The target was 8-oxo-dGTP diphosphatase from Eubacteriales.

Target sequence: MLAKNKSGWIVHEYLDVSEGDIGKYKNVTGSYAIIKIKDKYLIGYNNWRDQWEFPAGGIDAGETARQAAFRELFEETHQEVNDLEFKGLFRVTDSHGTEKYQAVYVGKLDELAPYVYSDSDEMTKIRLWDMKEDIGYVDECDVAIAKNVFCKR

Starting minibinder sequence: MKLSGLKLKNGIVSFVLSGSEEELPEVKAIMSSVKERAEKETGKPLAFFALYMNGEIKVYVKSNSRRGYELLEEALSENFEFVDAKSLMELLR

The two are predicted to dock like this:
């Protein structure tokens, strides 16, 4: 077990596979878009869950994991990148005990675009975070995913 | 191409076009022109994301200026036929 969050999700293992291997796995259900700016990472505050999270969300029907990563990044943070690099899959168990896989993509920006958020949005603010500063509660599963992707290459 | 499903969610304008995957580059070119015009005129960013999925083209747009959205609506009206969509500027009221 790499991590467990407050919602009861468990991250079990990192699978350093190629993007072409995604089709070999059942239940690839979500995608992460983890964006690095210099030595920090883009993170957003989820007002509905009262926690910091990396950009991520469910893969819609007919959507590839890569497309979902671009879409969720744009929807949650109003940021766009020219490219995303696939970093692998994570085997997880949701709060109901269902085994799933999450795809992880990384990207880079020189700086954040200055978009305005409102109190009625799910994501109400974004910032850069070095994964060391105490910024309050951050989803432990998201942190474990990011650390494994950047520490293991 | 026919434009439908115009909506505003999380500060993002989105809509659907009835085009094929081969028309996606044309849609991106139209949106890039809107981005260039909006940013040149206002000095404020306009960003977009477009993809082909489920037999249609979906477009998402964020403008940091009201003028950017006015230029967007003008370009959409010039290039596409609105079917079920309400006016973009009505959504932004």
């Amino acid at each position: 077990m790499l991590a467990k969050n407050k919602s009861g999700w468990i991250v079990h293992e990192y699978l350093d596979v190629s993007e072409g291997d995604i089709g070999k796995y059942k239940n690839v259900t979500g995608s992460y878009a983890i964006i690095k700016i210099k030595d920090k990472y883009l993170i957003g505050y989820n007002n509905w869950r009262d926690q910091w999270e990396f950009p991520a969300g469910g893969i819609d029907a007919g959507e590839t994991a890569r497309q979902a990563a671009f879409r969720e990044l744009f929807e949650e943070t109003h940021q766009e990148v020219n490219d995303l690099e696939f970093k692998g899959l994570f085997r997880v168990t949701d709060s109901h005990g269902t085994e799933k896989y999450q795809a992880v993509y990384v990207g880079k920006l020189d700086e954040l675009a200055p978009y305005v958020y409102s109190d009625s949005d799910e994501m109400t603010k974004i910032r850069l975070w070095d994964m060391k500063e105490d910024i309050g509660y951050v989803d432990e599963c998201d942190v474990a995913i990011a650390k494994n992707v950047f520490c293991k290459r | 191409m026919k434009l439908s499903g115009l909506k505003l969610k999380n500060g993002i304008v989105s809509f659907v076009l009835s085009g094929s995957e081969e028309e996606l580059p044309e849609v991106k070119a139209i949106m890039s022109s809107v981005k260039e015009r909006a940013e040149k005129e206002t000095g404020k960013p306009l960003a977009f994301f477009a993809l082909y999925m489920n037999g249609e083209i979906k477009v998402y747009v964020k403008s940091n200026s009201r003028r950017g959205y006015e230029l967007l609506e003008e370009a959409l009206s010039e290039n596409f036929e609105f079917v079920d969509a309400k006016s973009l500027m009505e959504l932004l009221r």

All structures and binding outcomes were computed, and none was measured.

## Mutant 1: Y60D

Y60, on the binder's fourth strand, lay against target R71 and F74 and was changed to aspartate. The mutant was predicted to bind worse, so the starting design remained the parent sequence. It could not be placed reliably on the target, which left its contacts unknown.

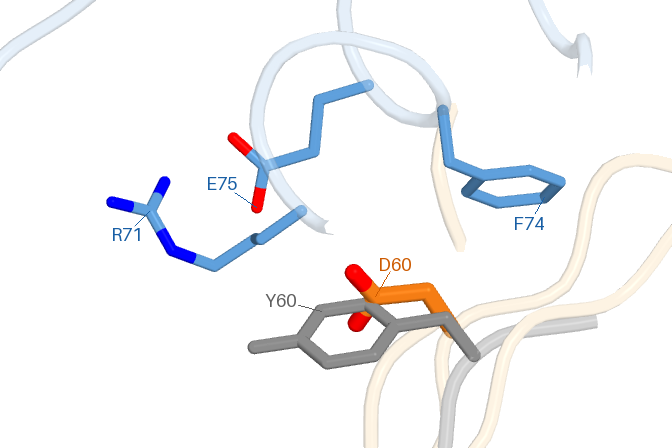
Y60D, with the old side chain in gray, the new one in orange and target R71, F74 and E75 in blue. Only one of the repeated predictions is pictured each time, with dashes for its possible hydrogen bonds; the text follows the consensus of the predictions, so the two can differ.

## Mutant 2: L51M

Methionine replaced L51, a third-strand residue with no consistent target contact. This mutant ranked far higher and became the parent sequence. M51 rested against target Q67, and hydrogen bonds appeared from binder N54 to the backbone of target G62 and from binder K62 to target S118. The longer, unbranched side chain may have fitted the target helix better, letting the wider interface settle.

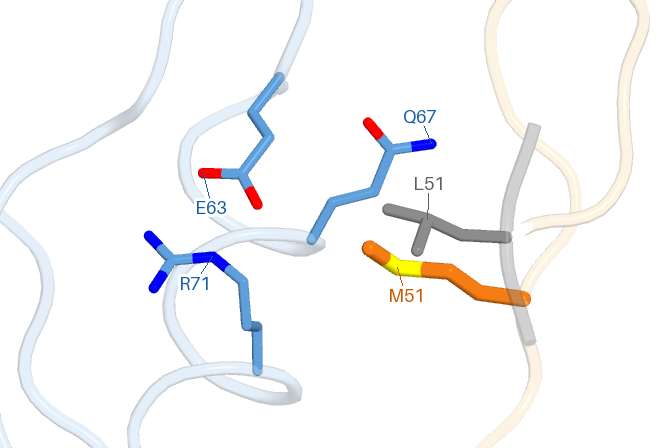
L51M beside target E63, Q67 and R71.

## Mutant 3: F48Y

F48Y added a hydroxyl to a third-strand ring that only grazed target F74 and E80. The change was computed to be unfavorable and was dropped. Y48 was equally peripheral to the interface, so the contacts did not explain the result.

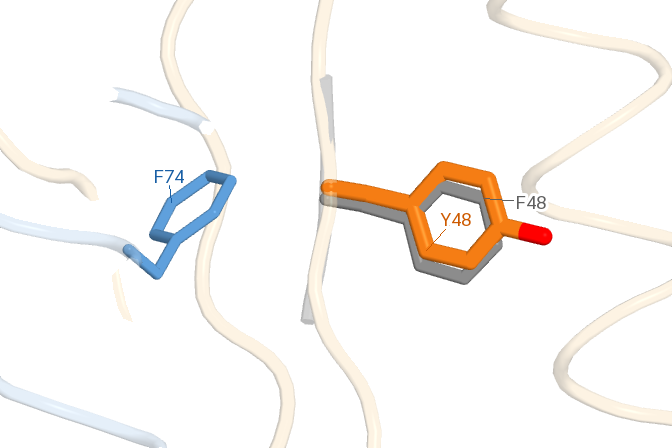
F48Y with target F74.

## Mutant 4: Y60D

Aspartate again replaced Y60, which still touched target R71 and F74 in the parent sequence carrying M51. The mutant ranked far lower and was set aside. D60 kept contact with F74 but lost R71 and sat near target E75, suggesting repulsion between the carboxylates. New contacts of binder P45 with target P114 and binder F49 with target R71 evidently did not compensate.

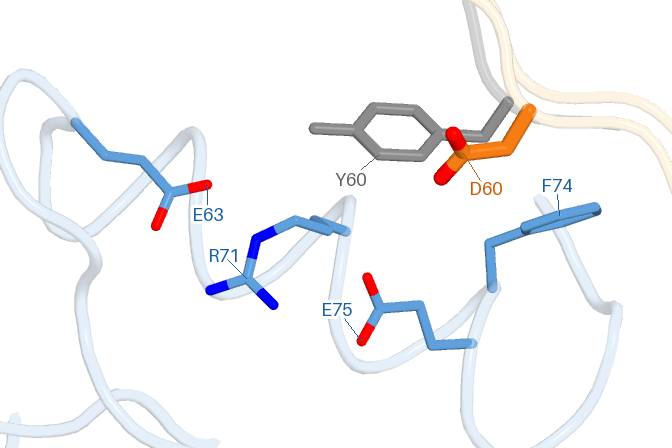
Y60D among target E63, R71, F74 and E75.

## Mutant 5: S18D and M53L

S18D altered a binder loop residue with no stable target contact, while M53L altered a third-strand residue that leaned on target E63. The result was a far poorer predicted binder, and neither change was kept. D18 stayed off the interface, L53 met target Q67 instead of E63, and binder N54 lost its hydrogen bond to target G62. That loss may have contributed, but this mutant could not separate the two changes.

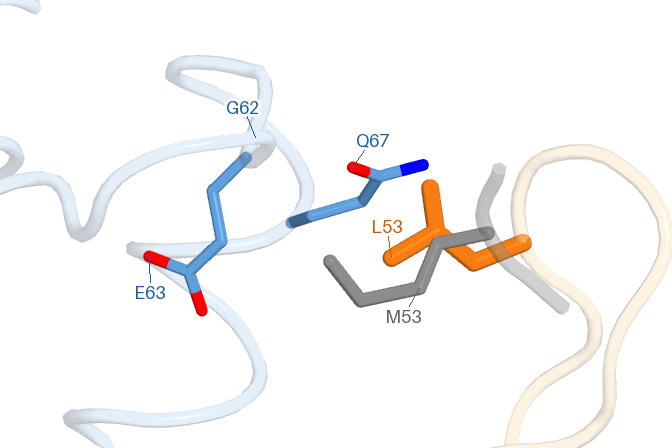
M53L near target G62, E63 and Q67.

## Mutant 6: A47T

A47, whose methyl group projected from the third strand onto target F74, was changed to threonine. Predicted binding was far worse, and alanine was retained. T47 still touched F74, so the likely difficulty was fitting a larger, branched and partly polar side chain against the ring.

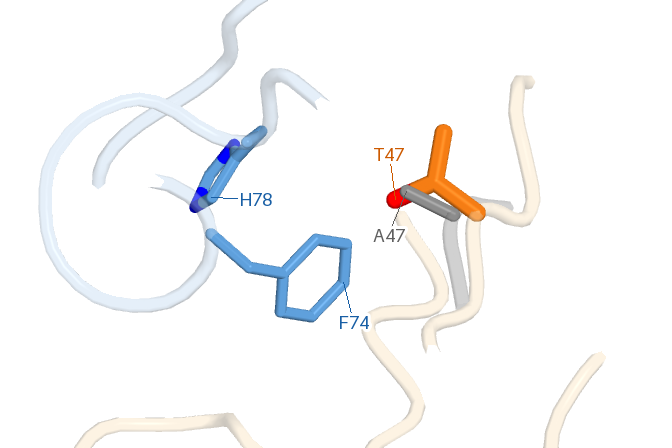
A47T with target F74 and H78.

## Mutant 7: Y60N

Y60N put a small neutral amide in place of the binder ring that contacted target R71 and F74. The mutant ranked about the same, and the parent sequence stood. N60 touched only F74, while binder M51 gained contact with target F70. Since asparagine resembles aspartate in size, the Y60D penalty probably arose more from negative charge than from losing the ring.

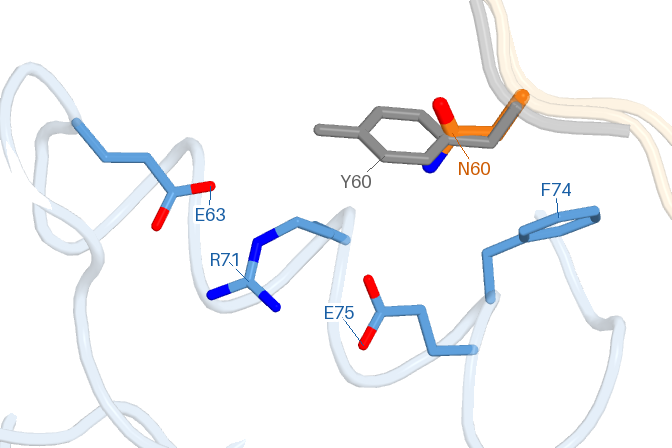
Y60N alongside target E63, R71, F74 and E75.

## Mutant 8: I12F

On the second strand, I12 sat against target F74 and E75 and was changed to phenylalanine. This was computed to be strongly unfavorable and was not carried forward. F12 additionally reached target H78, and binder F49 met target R71, but binder K62 lost its hydrogen bond to target S118. The bulky ring may have crowded the region around H78 and disturbed that bond.

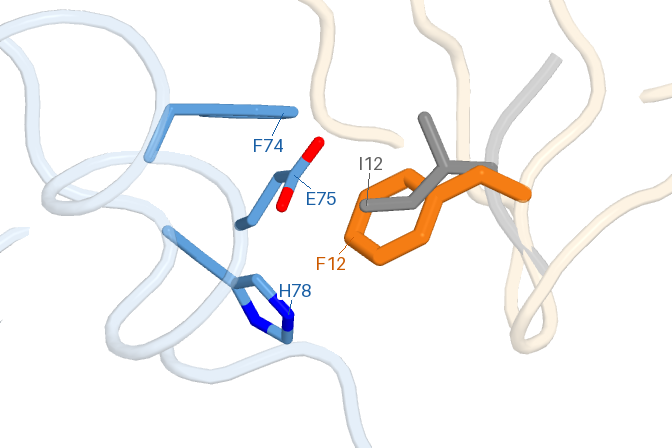
I12F beside target F74, E75 and H78.

## Mutant 9: I12V

I12V removed one carbon from the same isoleucine, the neighbor of target F74 and E75. The mutant ranked lower, so isoleucine stayed. V12 touched F74 but no longer E75, while binder P45 gained contact with target P114. Taken with I12F, this suggested a narrow size preference at position 12.

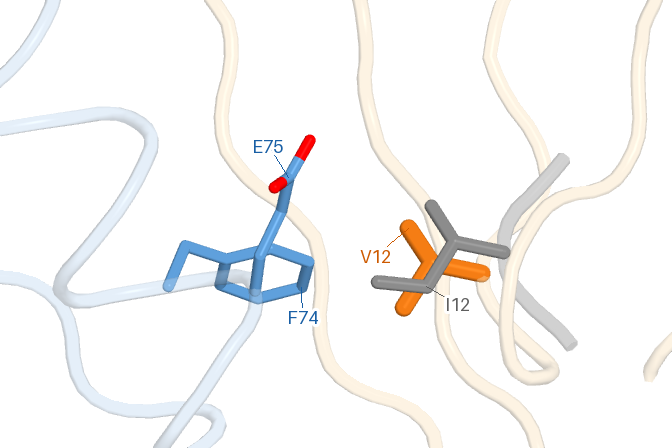
I12V with target F74 and E75.

## Mutant 10: G19A and Y60W

G19A changed a binder loop residue without lasting target contact, and Y60W enlarged the ring lying on target R71 and F74. The mutant was predicted to bind better, and both changes entered the parent sequence. W60 kept the same partners, and A19 gained none. The broader indole may have covered the arginine and phenylalanine more fully, or alanine may have stiffened the loop, but neither change was tested alone.

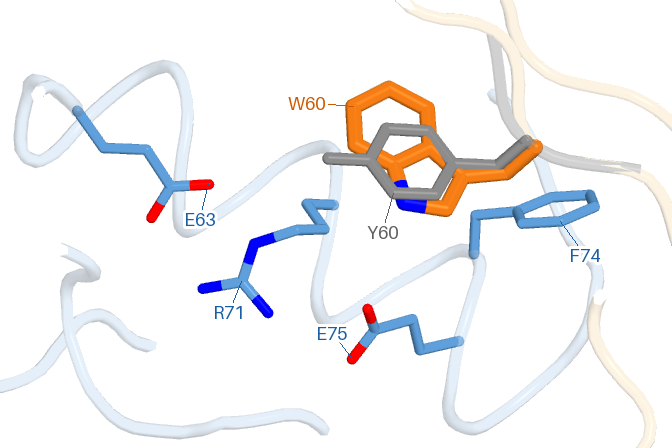
Y60W among target E63, R71, F74 and E75.

## Mutant 11: M53L

M53, which contacted target Q67 in the new parent sequence, was changed to leucine on its own. The mutant was a poorer predicted binder and was discarded. L53 also touched Q67, so the contacts offered no clear cause, although flexible methionine may have followed this surface more closely than branched leucine.

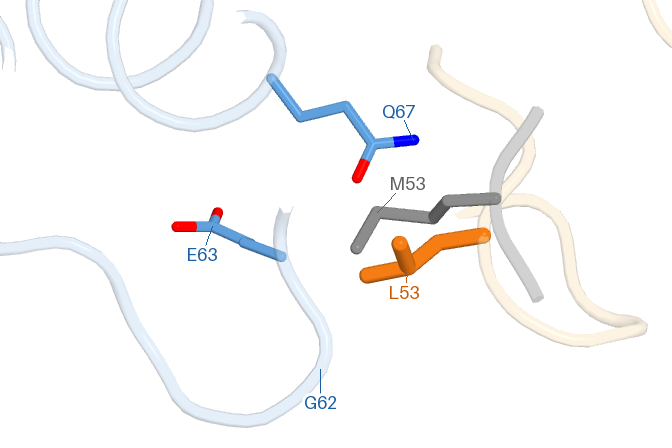
M53L with target G62, E63 and Q67.

## Mutant 12: M51L

M51L restored the starting leucine where the binder's methionine rested on target Q67. The mutant was predicted to bind far worse, and M51 was kept. Leucine also reached Q67 in this model, so methionine's advantage, seen in both directions, probably depended on how the side chain fitted rather than on contact alone.

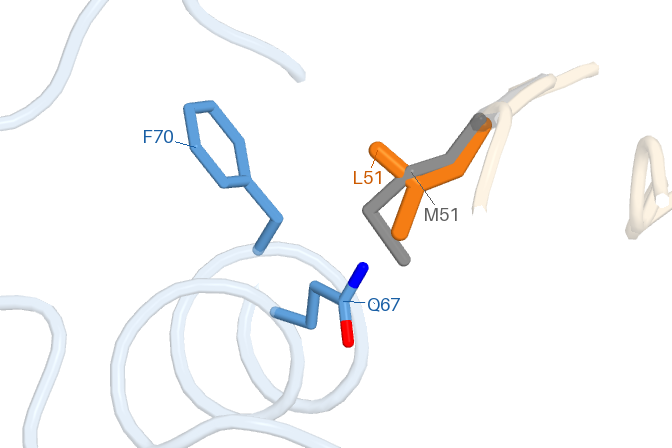
M51L beside target Q67 and F70.

## Mutant 13: F49L and N54D

F49L replaced a third-strand ring touching target F70, F74 and E80, and N54D replaced the loop amide hydrogen-bonded to the backbone of target G62. Predicted binding was essentially unchanged, and the pair was not adopted. L49 kept the ring's partners, whereas D54 lost the hydrogen bond and only brushed G62, possibly because aspartate lacks asparagine's donor group. The changes could each have been neutral or could have offset one another.

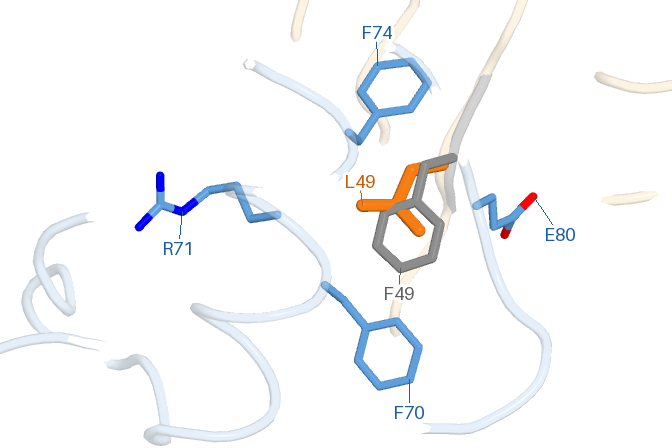
F49L near target F70, R71, F74 and E80.

## Mutant 14: M51N and Y52Q

Two adjacent third-strand residues became amides: M51, which lay on target Q67, and Y52, which only skimmed it. The mutant ranked far lower, leaving the parent sequence in place. N51 still met Q67, and Q52 remained marginal. Losing the long nonpolar side chain at position 51 was a plausible cause, given the leucine results, but an effect of Y52Q could not be excluded.

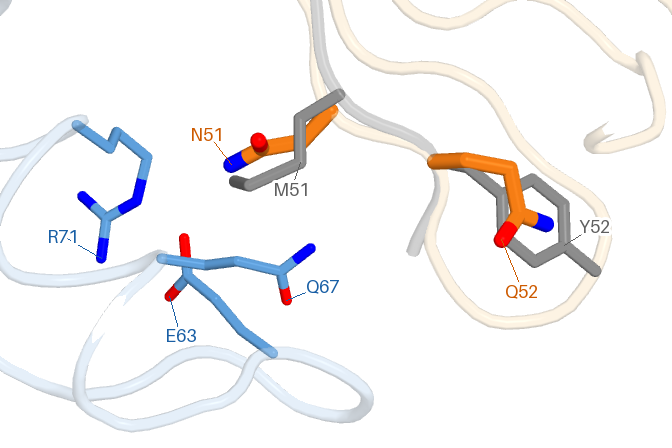
M51N and Y52Q with target E63, Q67 and R71, the old binder being superimposed on the new pose.

## Mutant 15: F49L

Binder F49, in contact with target F70, F74 and E80, was changed to leucine with N54 left intact. The change was computed to be favorable and was retained. L49 stayed against F70 and F74 but no longer touched E80, and the smaller hydrophobic side chain may have nested more easily against the two rings. Comparison with mutant 13 implied that N54D had canceled this benefit, probably through the lost hydrogen bond.

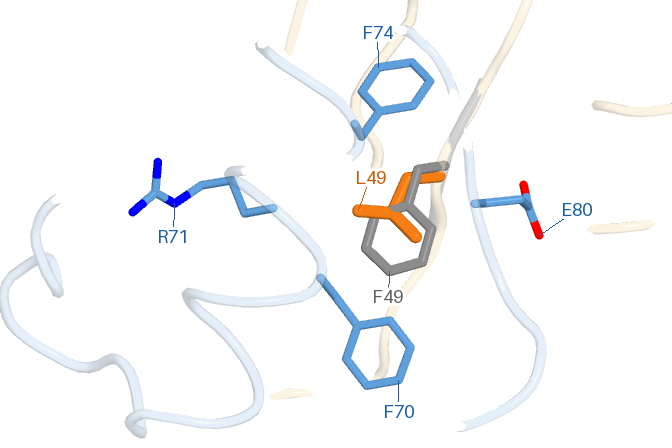
F49L alongside target F70, R71, F74 and E80.

## The best design and the target's preferences

Mutant 15 was the best design overall. It carried G19A, F49L, L51M and Y60W, ranked far higher than the start and had a confidently predicted interface.

Final sequence: MKLSGLKLKNGIVSFVLSASEEELPEVKAIMSSVKERAEKETGKPLAFLAMYMNGEIKVWVKSNSRRGYELLEEALSENFEFVDAKSLMELLR

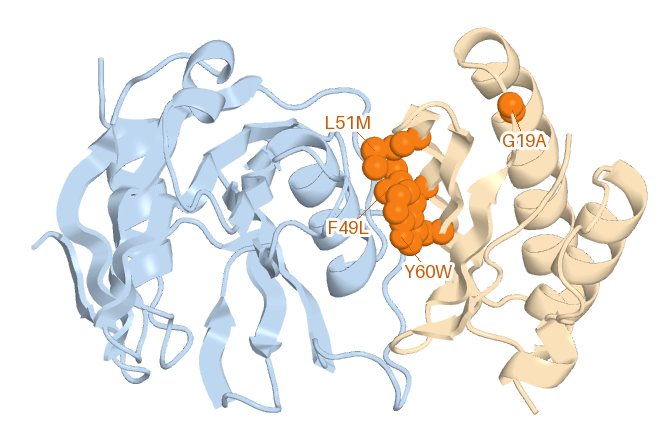
The final complex, with the target in pale blue, the binder in pale orange and side chains differing from the start as orange spheres.

The predictions favored a largely nonpolar binder sheet laid against the target helix bearing Q67, F70, R71 and F74. Target F74 was central, surrounded by binder I12, A47, L49 and W60. Among the residues tried, the preferences were medium-sized isoleucine at 12, small alanine at 47 and leucine over phenylalanine at 49. Position 60 accepted neutral side chains of quite different sizes, with tryptophan ranking highest, though only in combination with G19A. Flexible methionines were favored at 51 and 53, both against target Q67, with M51 also reaching F70.

Polar contacts bordered this core in the final model. Binder N54 and N64 hydrogen-bonded to the backbones of target G62 and V116, respectively, and binder P45 also touched V116. Binder K62 lay along target H78, hydrogen-bonded to S118 and formed a salt bridge with D121. The predictions favored preserving the N54 and K62 hydrogen bonds while avoiding negative charge at 60 near target E75, aspartate at 54, a larger or smaller residue at 12, threonine at 47, tyrosine at 48 and leucine at 51 or 53.